Side-chain edits in a minibinder against L-threonylcarbamoyladenylate synthase

The target was L-threonylcarbamoyladenylate synthase from a Bacteroidales bacterium.

Target sequence: MEKEILRCVDRLKKGEVILYPTDTIWGIGCNALNAKTIERIYNIKQRNESKSMLVLLDKAEKIPLYVKKIPLIAWDLITQTDRPTTFIYPTAQNLPKMIIPADGTIAIRITKNAFCKRLIQVLDAPLISTSANISGTTPPNTFNEISKEIIKQMDYIVPEKYADSTDYKPSRIIRFIDDYNFLIIRE

Starting binder sequence: DKEELAIRALLIAAFFAQKALKDSFEENGGDYDGLLEVAKVAKALFENTFEQLTEEFPEYKEKFEKFSNNIEFLDAFIELIEILKNQ

Computed backbone of the complex, before any changes:
């Protein structure tokens, strides 16, 4: 695993686009601080910038780096997760403007996938994650469902053996409304 | 800390109320009577928790009231479902 991590980090630092397994479904990703590579991902997906792109972190303690005002209830809700959960935070910071919608929000998931956690830790930057499909089509659940059109546009493909074998369902999505209130957008 | 524990209990109630409704909608989609029952039970669960915590910790009542929007949408949802059910 460590040799694969170092190879992947080198590619991510060079601004390359990767296809990789997560704790939910396969994702297209890059270094989340690299605006040029993010723009390339929007083009690959044929997608408007306002569509959500998820940022993966390896641990919750890094959230303050990318969110100015963390809602008071955030830490309690993060600890209540029984499955992969994406939280939409207000007041994004230190991320490229193109992935921050007009309302200033940012979607973040703390990944539990061992490969992704280690990759983010060594990269020392957040990882872009979006489904491996053209925007408006059904997201693939497994590697074999990913179209050849998507595959040929990836600079690097992480070996399938690092995929989690148990949860192919998209994450729960929770939006913070204010310091005391939240809304489950998707179970 | 008693305040922290009370707030966590209120958040847990809010979370399970919202989750129960989402689960019912995904499982029972067009069953208005079922959705209405789940929504009313979810609302009652949160309100009972709020009342119990307010009785035990009246000094934190104003803080607990800040959490009311976690279930406020349930009133609008219940009203909408009752309208649709009667068509």
């Amino acid at each position: 695993m460590e040799k694969e991590i170092l190879r992947c980090v080198d590619r991510l630092k060079k601004g390359e686009v990767i296809l990789y397994p997560t704790d939910t479904i396969w994702g297209i990703g890059c270094n989340a601080l690299n605006a040029k590579t993010i723009e390339r991902i929007y083009n690959i997906k044929q997608r408007n910038e306002s569509k959500s792109m998820l940022v993966l972190l390896d641990k919750a303690e890094k959230i303050p780096l990318y969110v100015k005002k963390i809602p008071l209830i955030a830490w309690d809700l993060i600890t209540q997760t029984d499955r992969p959960t994406t939280f939409i935070y207000p007041t994004a910071q230190n991320l490229p403007k193109m992935i921050i919608p007009a309302d200033g929000t940012i979607a973040i998931r703390i990944t539990k996938n061992a490969f992704c956690k280690r990759l983010i830790q060594v990269l020392d930057a957040p990882l872009i994650s979006t489904s491996a499909n053209i925007s408006g089509t059904t997201p693939p659940n497994t590697f074999n469902e990913i179209s050849k059109e998507i595959i040929k546009q990836m600079d690097y493909i992480v070996p399938e053996k690092y995929a989690d074998s148990t949860d192919y369902k998209p994450s729960r999505i929770i939006r913070f409304i204010d310091d005391y209130n939240f809304l489950i957008i998707r179970e | 800390d008693k305040e922290e524990l009370a707030i966590r209990a209120l958040l847990i109630a809010a979370f399970f109320a919202q989750k129960a409704l989402k689960d019912s909608f995904e499982e029972n989609g067009g069953d208005y009577d079922g959705l209405l029952e789940v929504a009313k039970v979810a609302k009652a669960l949160f309100e009972n928790t709020f009342e119990q915590l307010t009785e035990e910790f009246p000094e934190y009542k104003e803080k607990f009231e800040k959490f009311s929007n976690n279930i406020e949408f349930l009133d609008a949802f219940i009203e909408l479902i009752e309208i649709l059910k009667n068509q």

All structures and binding changes described here were computed predictions, not measurements.

The first trial made the edit S68P in helix 3 of the binder, where serine only grazed the target's N181. The variant was predicted to bind far less tightly than the starting design, which remained the baseline. It could not be placed reliably on the target. Proline lacks the amide hydrogen needed for helical hydrogen bonding, so it probably distorted the stretch that presented binder residues K66, F67, N69 and N70 to the target.

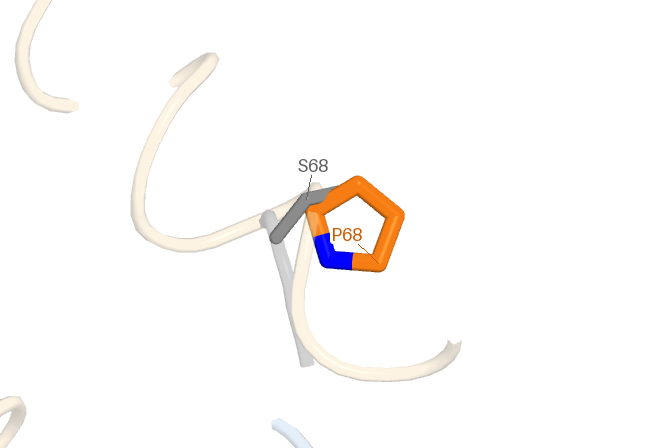
The S68P site, with no target residue near enough to draw; close-ups show the old side chain in gray, the new one in orange and target residues in blue. The close-ups each come from a single predicted structure, whose polar contacts are dashed; the discussion ignores those that don't recur across predictions.

The second trial, F73Q, replaced a helix 3 phenylalanine that lightly touched the target's L183. The computed verdict on binding was a loss, and the edit was dropped. Glutamine only brushed target residues I177, F182 and L183, while the binder's F67 lost its contact with I73 and its N70 no longer rested against F182. The aromatic ring may have suited this nonpolar patch better and helped to seat the helix.

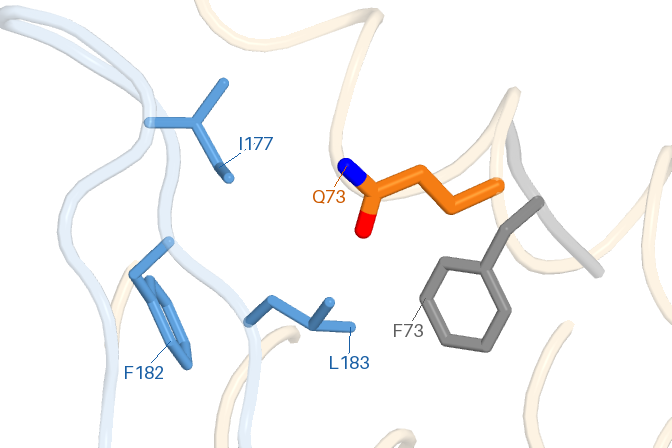
F73Q beside target residues I177, F182 and L183.

The third trial reversed a charge on helix 1 with E26R, at a glutamate in marginal contact with the target's E187. Affinity was estimated to be close to that of the baseline, which was retained. Arginine made equally marginal contact and formed no salt bridge, suggesting that opposite charges offered little when the side chains hardly met.

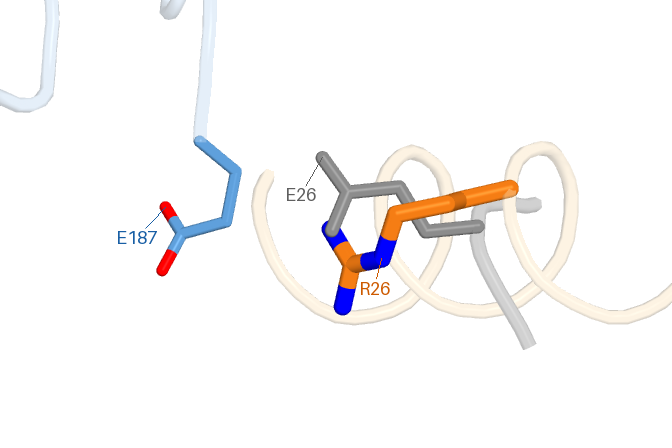
E26R near the target's E187.

The fourth trial combined F15N, E26D and F67S. The binder's F15 had lain against target residues R172, I174, F182 and I184, its E26 had skimmed E187, and its F67 had rested on I73 and Y180. Following these edits, the binder was predicted to bind much more weakly, and they were discarded. No dependable complex emerged. Exchanging aromatic rings for small polar groups probably removed nonpolar packing from both contacting helices, although the individual effects could not be separated.

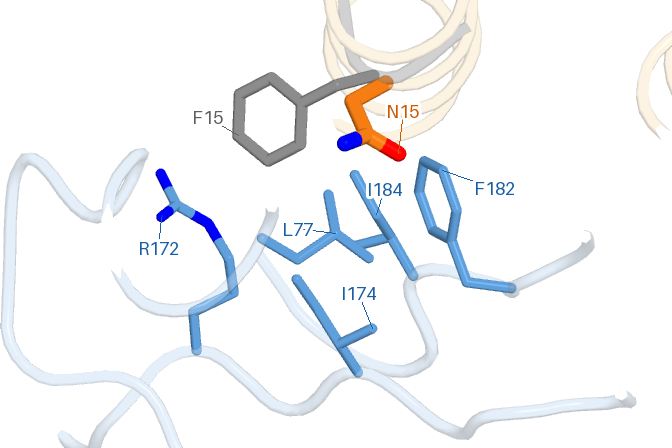
F15N, with the variant overlaid on the earlier design's pose, among target residues L77, R172, I174, F182 and I184.

The fifth trial introduced F15Y, N70S and F73N, altering the ring that covered the target's I174, F182 and I184 and the one that skirted L183. The binder's N70 had hydrogen-bonded to the target's N181 and to the backbone of Y180 and F182. The resulting design was expected to be a far looser binder than the baseline and was set aside. Its placement was uncertain. Serine may have been too short to preserve the hydrogen bonds of asparagine, but the added hydroxyl at position 15 or the missing ring at 73 could also have been responsible.

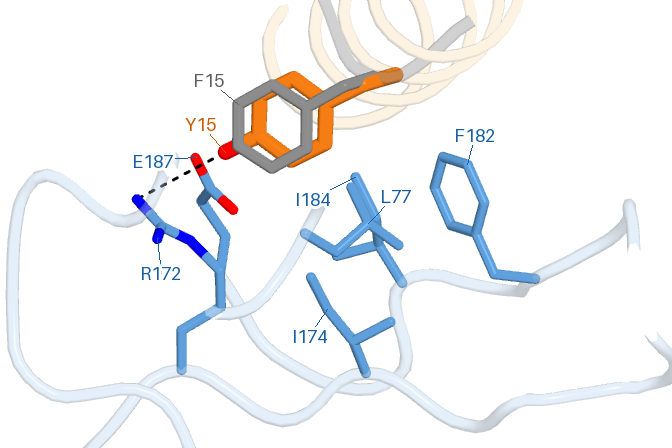
F15Y with target residues L77, R172, I174, F182, I184 and E187.

The sixth trial comprised L11Q, F67P and N70E. On helix 1, L11 had contacted the target's I73, D76 and F182, while on helix 3, F67 had leaned on I73 and Y180 and N70 had bonded to the Y180–F182 segment. The variant was predicted to bind much less tightly than the baseline and was not kept. No trustworthy binding mode was found. Each edit carried a plausible cost: glutamine put an amide in a largely nonpolar site, proline could disrupt the helix, and glutamate lacked asparagine's side-chain hydrogen-bond donor.

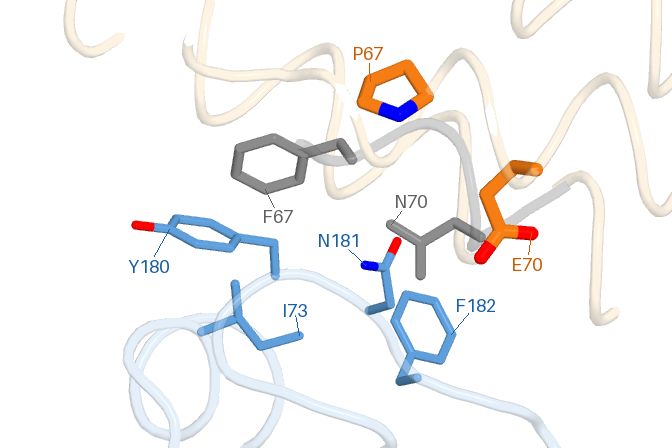
N70E and F67P, with the variant superimposed on the earlier design's pose, beside target residues I73, Y180, N181 and F182.

The seventh trial, A14L, enlarged a helix 1 alanine whose methyl group sat against the target's F182. The predicted effect on binding was a large loss, so alanine stayed. The variant had no well-defined position on the target. Since both side chains were nonpolar, size was the likely problem, with too little room for leucine beside the target's ring.

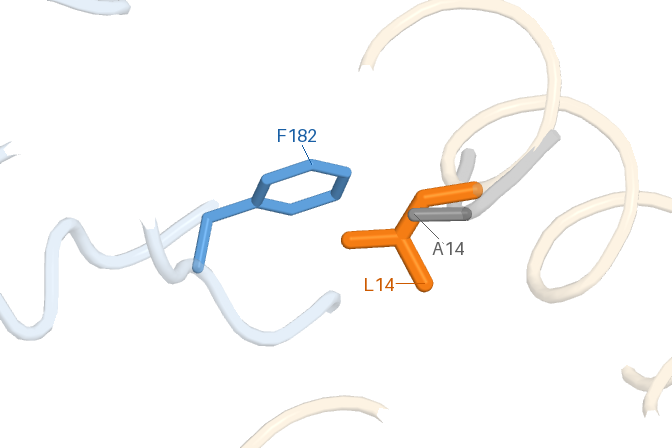
A14L next to the target's F182.

The eighth trial brought together L11E, K22E and N69H. The binder's L11 had touched the target's I73, D76 and F182, its K22 had lain along I184 and E187, and its N69 had met N181, including through a backbone hydrogen bond. Affinity was estimated to be far below that of the baseline, and the edits were abandoned. The complex could not be modelled with confidence. The new glutamates might have been repelled by the target's D76 and E187, although the role of histidine remained unknown.

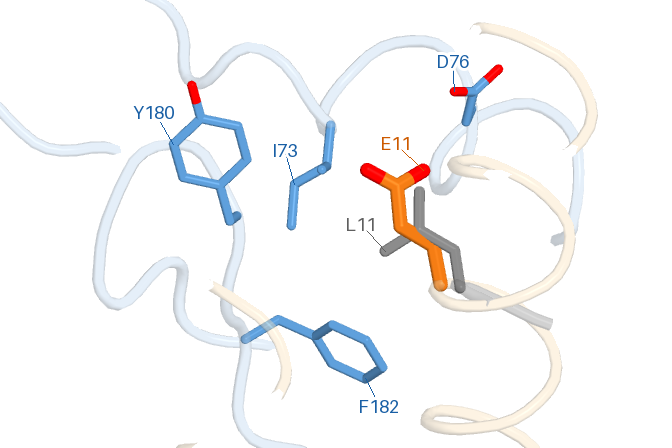
L11E, with the variant placed on the earlier design's pose, near target residues I73, D76, Y180 and F182.

The ninth trial made K22V alone, replacing the helix 1 lysine that lay against the target's I184 and E187. Following this edit, the binder was predicted to bind more strongly, and the variant became the baseline. Valine kept those contacts and also touched R186, while the binder's E26 settled against E187 and hydrogen-bonded to its backbone. Lysine had formed no salt bridge here, so a compact nonpolar group probably served better against I184 and let the helix fit more closely.

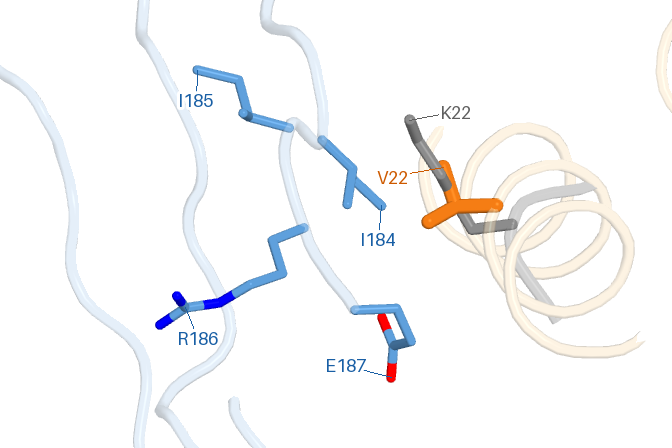
K22V with target residues I184, I185, R186 and E187.

The tenth trial examined N69K on helix 3, where asparagine contacted the target's N181 and made a backbone hydrogen bond with it. The result was expected to be a tighter binder than the baseline, and K69 was carried forward with V22. Lysine preserved the interactions with N181 and added a salt bridge to the target's D178. Its length and positive charge apparently recruited an acidic residue that asparagine had left unused.

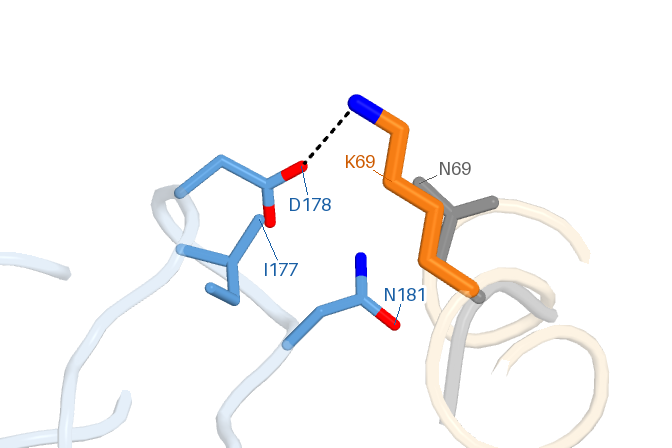
N69K beside target residues I177, D178 and N181.

The eleventh trial, V22Q, returned to the valine resting against the target's I184 and E187. The variant was predicted to bind far less tightly than the baseline, so valine was retained. No reliable arrangement of the two chains was obtained. A nonpolar contact with I184 may have mattered, one that valine and, less well, the long hydrocarbon stem of lysine could supply more readily than glutamine. The size of the loss was not explained by the contacts.

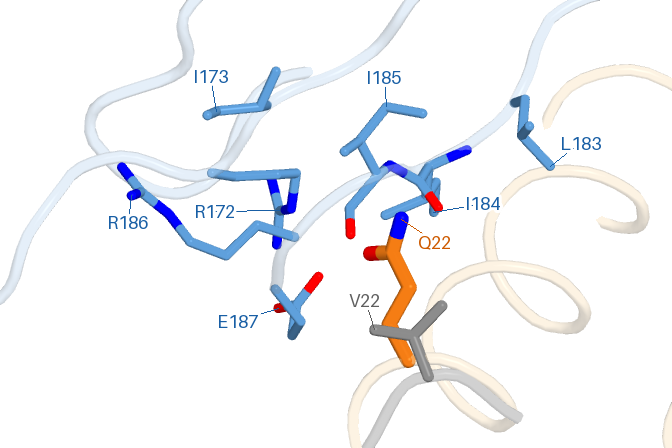
V22Q, with the variant overlaid on the earlier design's pose, near target residues including I184, R186 and E187.

The twelfth trial made F77W at a helix 3 position with no consistent contact with the target. The computed verdict on binding was essentially no change, and the baseline stood. Tryptophan likewise stayed clear of the target, although the binder's D23 gained a contact with the target's E187. Exchanging aromatic residues away from the interface seemed to matter little.

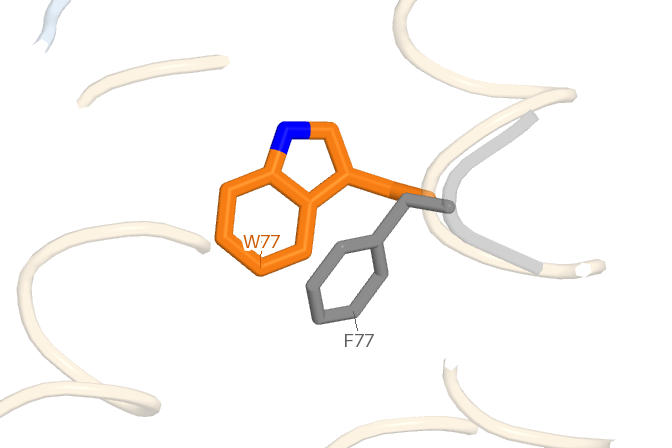
The F77W site, with no target residue close enough to be drawn.

The thirteenth trial combined L11Q, A14S and F67G. In the baseline, L11 contacted the target's I73, D76, L77 and F182, A14 met F182, and F67 lay against I73 and Y180. Affinity was estimated to be much lower than that of the baseline, and none of the edits was kept. Q11 retained only I73, S14 still met F182, and G67 merely grazed Y180 and N181. The binder's K63 also lost contact with Y180, and its N70 lost backbone hydrogen bonds involving Y180 and N181. Reduced nonpolar packing, perhaps compounded by the flexibility of glycine, appeared to have loosened the neighboring polar contacts too.

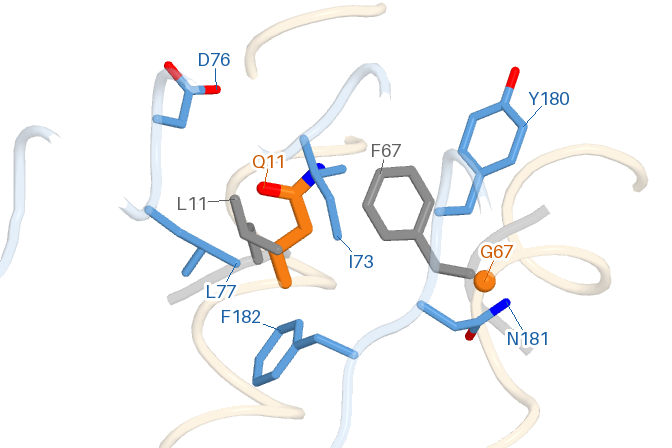
L11Q and F67G with target residues I73, D76, L77, Y180, N181 and F182.

The fourteenth trial introduced E26A, K63R and F67P. The binder's E26 had hydrogen-bonded to the backbone of the target's E187, its K63 had rested on Y180, and its F67 had touched both I73 and Y180. Following these edits, the binder was predicted to bind far more weakly, and the baseline was unchanged. The variant could not be positioned with any certainty. Proline was the leading suspect because it both removed a ring and interrupted a helix, but alanine also gave up a hydrogen-bonding group, and no edit was isolated.

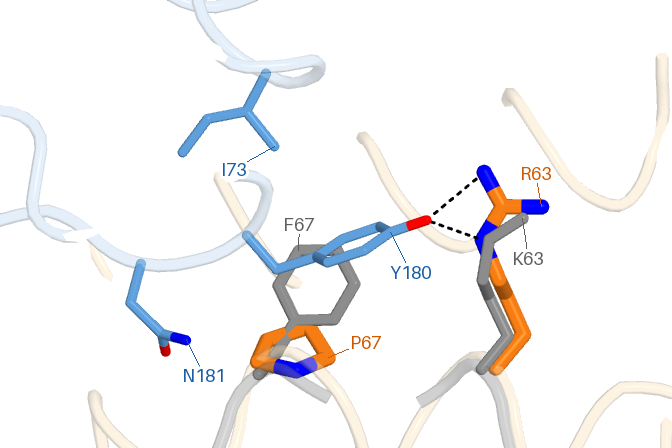
F67P and K63R beside target residues I73, Y180 and N181.

The fifteenth trial made E4R, L11T and I12L, all on helix 1. E4 had no persistent target contact, L11 lay against the target's I73, D76, L77 and F182, and I12 only brushed Q80. The resulting design was expected to be a tighter binder than the baseline, and it took over that role with all three edits. R4 formed a salt bridge with D76, T11 kept contact with I73 and L77, and L12 settled against Q80. The binder's R8, F15 and D23 also gained packing against D76, L77 and E187, respectively. Better charge pairing and a closer fit probably contributed, although credit could not be assigned to any one edit. Threonine may have been tolerated, unlike the glutamine and glutamate in other combinations, because it was short and retained a methyl group.

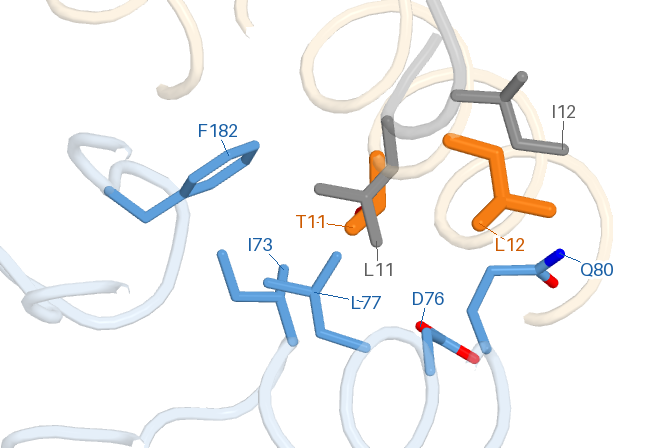
L11T and I12L with target residues I73, D76, L77, Q80 and F182.

The sixteenth trial, Q18F, replaced a helix 1 glutamine that lay against the target's F182 and I184 and hydrogen-bonded to the backbone of both. The variant was predicted to bind much less tightly than the baseline and was discarded. Phenylalanine touched the same residues but could not make those hydrogen bonds. The binder's K19 and D23 also lost their contacts with E187, including the K19 salt bridge. The glutamine amide had probably held the helix in register with the target's strand, a role that nonpolar bulk could not fill.

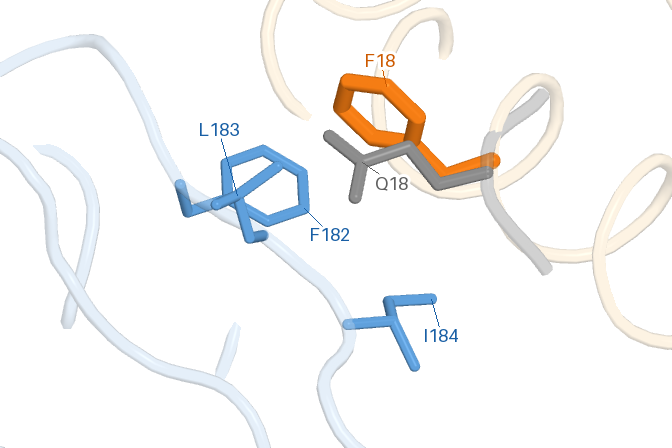
Q18F against target residues F182, L183 and I184.

The seventeenth trial combined D23S, K63V and F77W. The binder's D23 had placed its negative charge against the target's E187, K63 had rested on Y180, and F77 had made no lasting target contact. The computed verdict on binding was a gain, and all three edits were adopted. S23 maintained contact with E187, V63 only skimmed Y180, and W77 stayed away from the target, while the binder's K19 lost its salt bridge to E187. Relief of repulsion at position 23 was a plausible explanation, particularly as F77W alone had been neutral in an earlier baseline, but D23S was never tested separately.

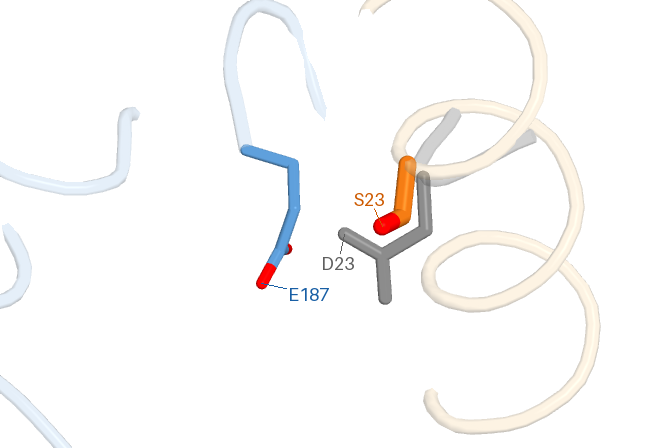
D23S next to the target's E187.

This last variant was the best overall, carrying E4R, L11T, I12L, K22V, D23S, K63V, N69K and F77W. Its interface was modelled with confidence, and it was predicted to bind far more tightly than the starting design.

Final binder sequence: DKERLAIRALTLAAFFAQKALVSSFEENGGDYDGLLEVAKVAKALFENTFEQLTEEFPEYKEVFEKFSKNIEFLDAWIELIEILKNQ

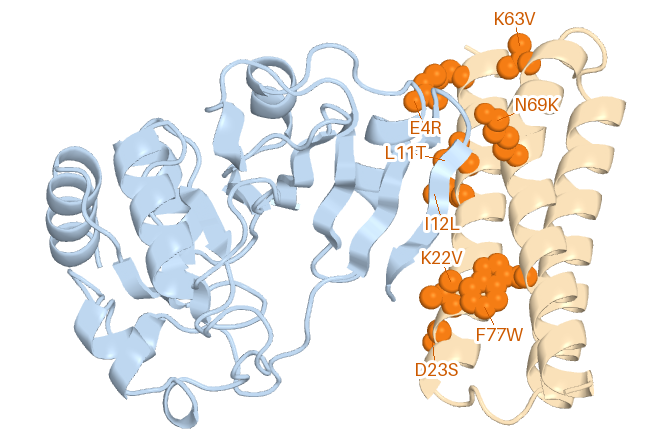
The whole final complex, with the target in pale blue, the binder in pale orange and side chains that differ from the start as orange spheres.

Taken together, the predictions favored a binder that covered the target's nonpolar surface while hydrogen-bonding to its Y180–I184 backbone. On helix 1, the clearest preferences were for a small residue at 14 against F182, glutamine at 18 for the backbone of F182 and I184, and compact, nonpolar valine at 22 against I184. On helix 3, phenylalanine at 73 was preferred to glutamine beside I177, F182 and L183. The binder's F15, F67 and N70 also appeared worth preserving, the rings for packing and the amide for hydrogen bonds, although they were changed only in combinations.

Around this core, the predictions favored complementing the target's acidic residues. Lysine at 69 paired with D178 and had direct support from a single edit. Arginine at 4 joined R8 at D76, and neutral serine at 23 faced E187, each as part of a favorable combination, as were T11 against I73 and L77 and L12 against Q80. The predictions argued against proline in the contacting part of helix 3, bulk at 14, an aromatic replacement at 18, glutamine at 22 and, less certainly, long polar or acidic side chains at 11.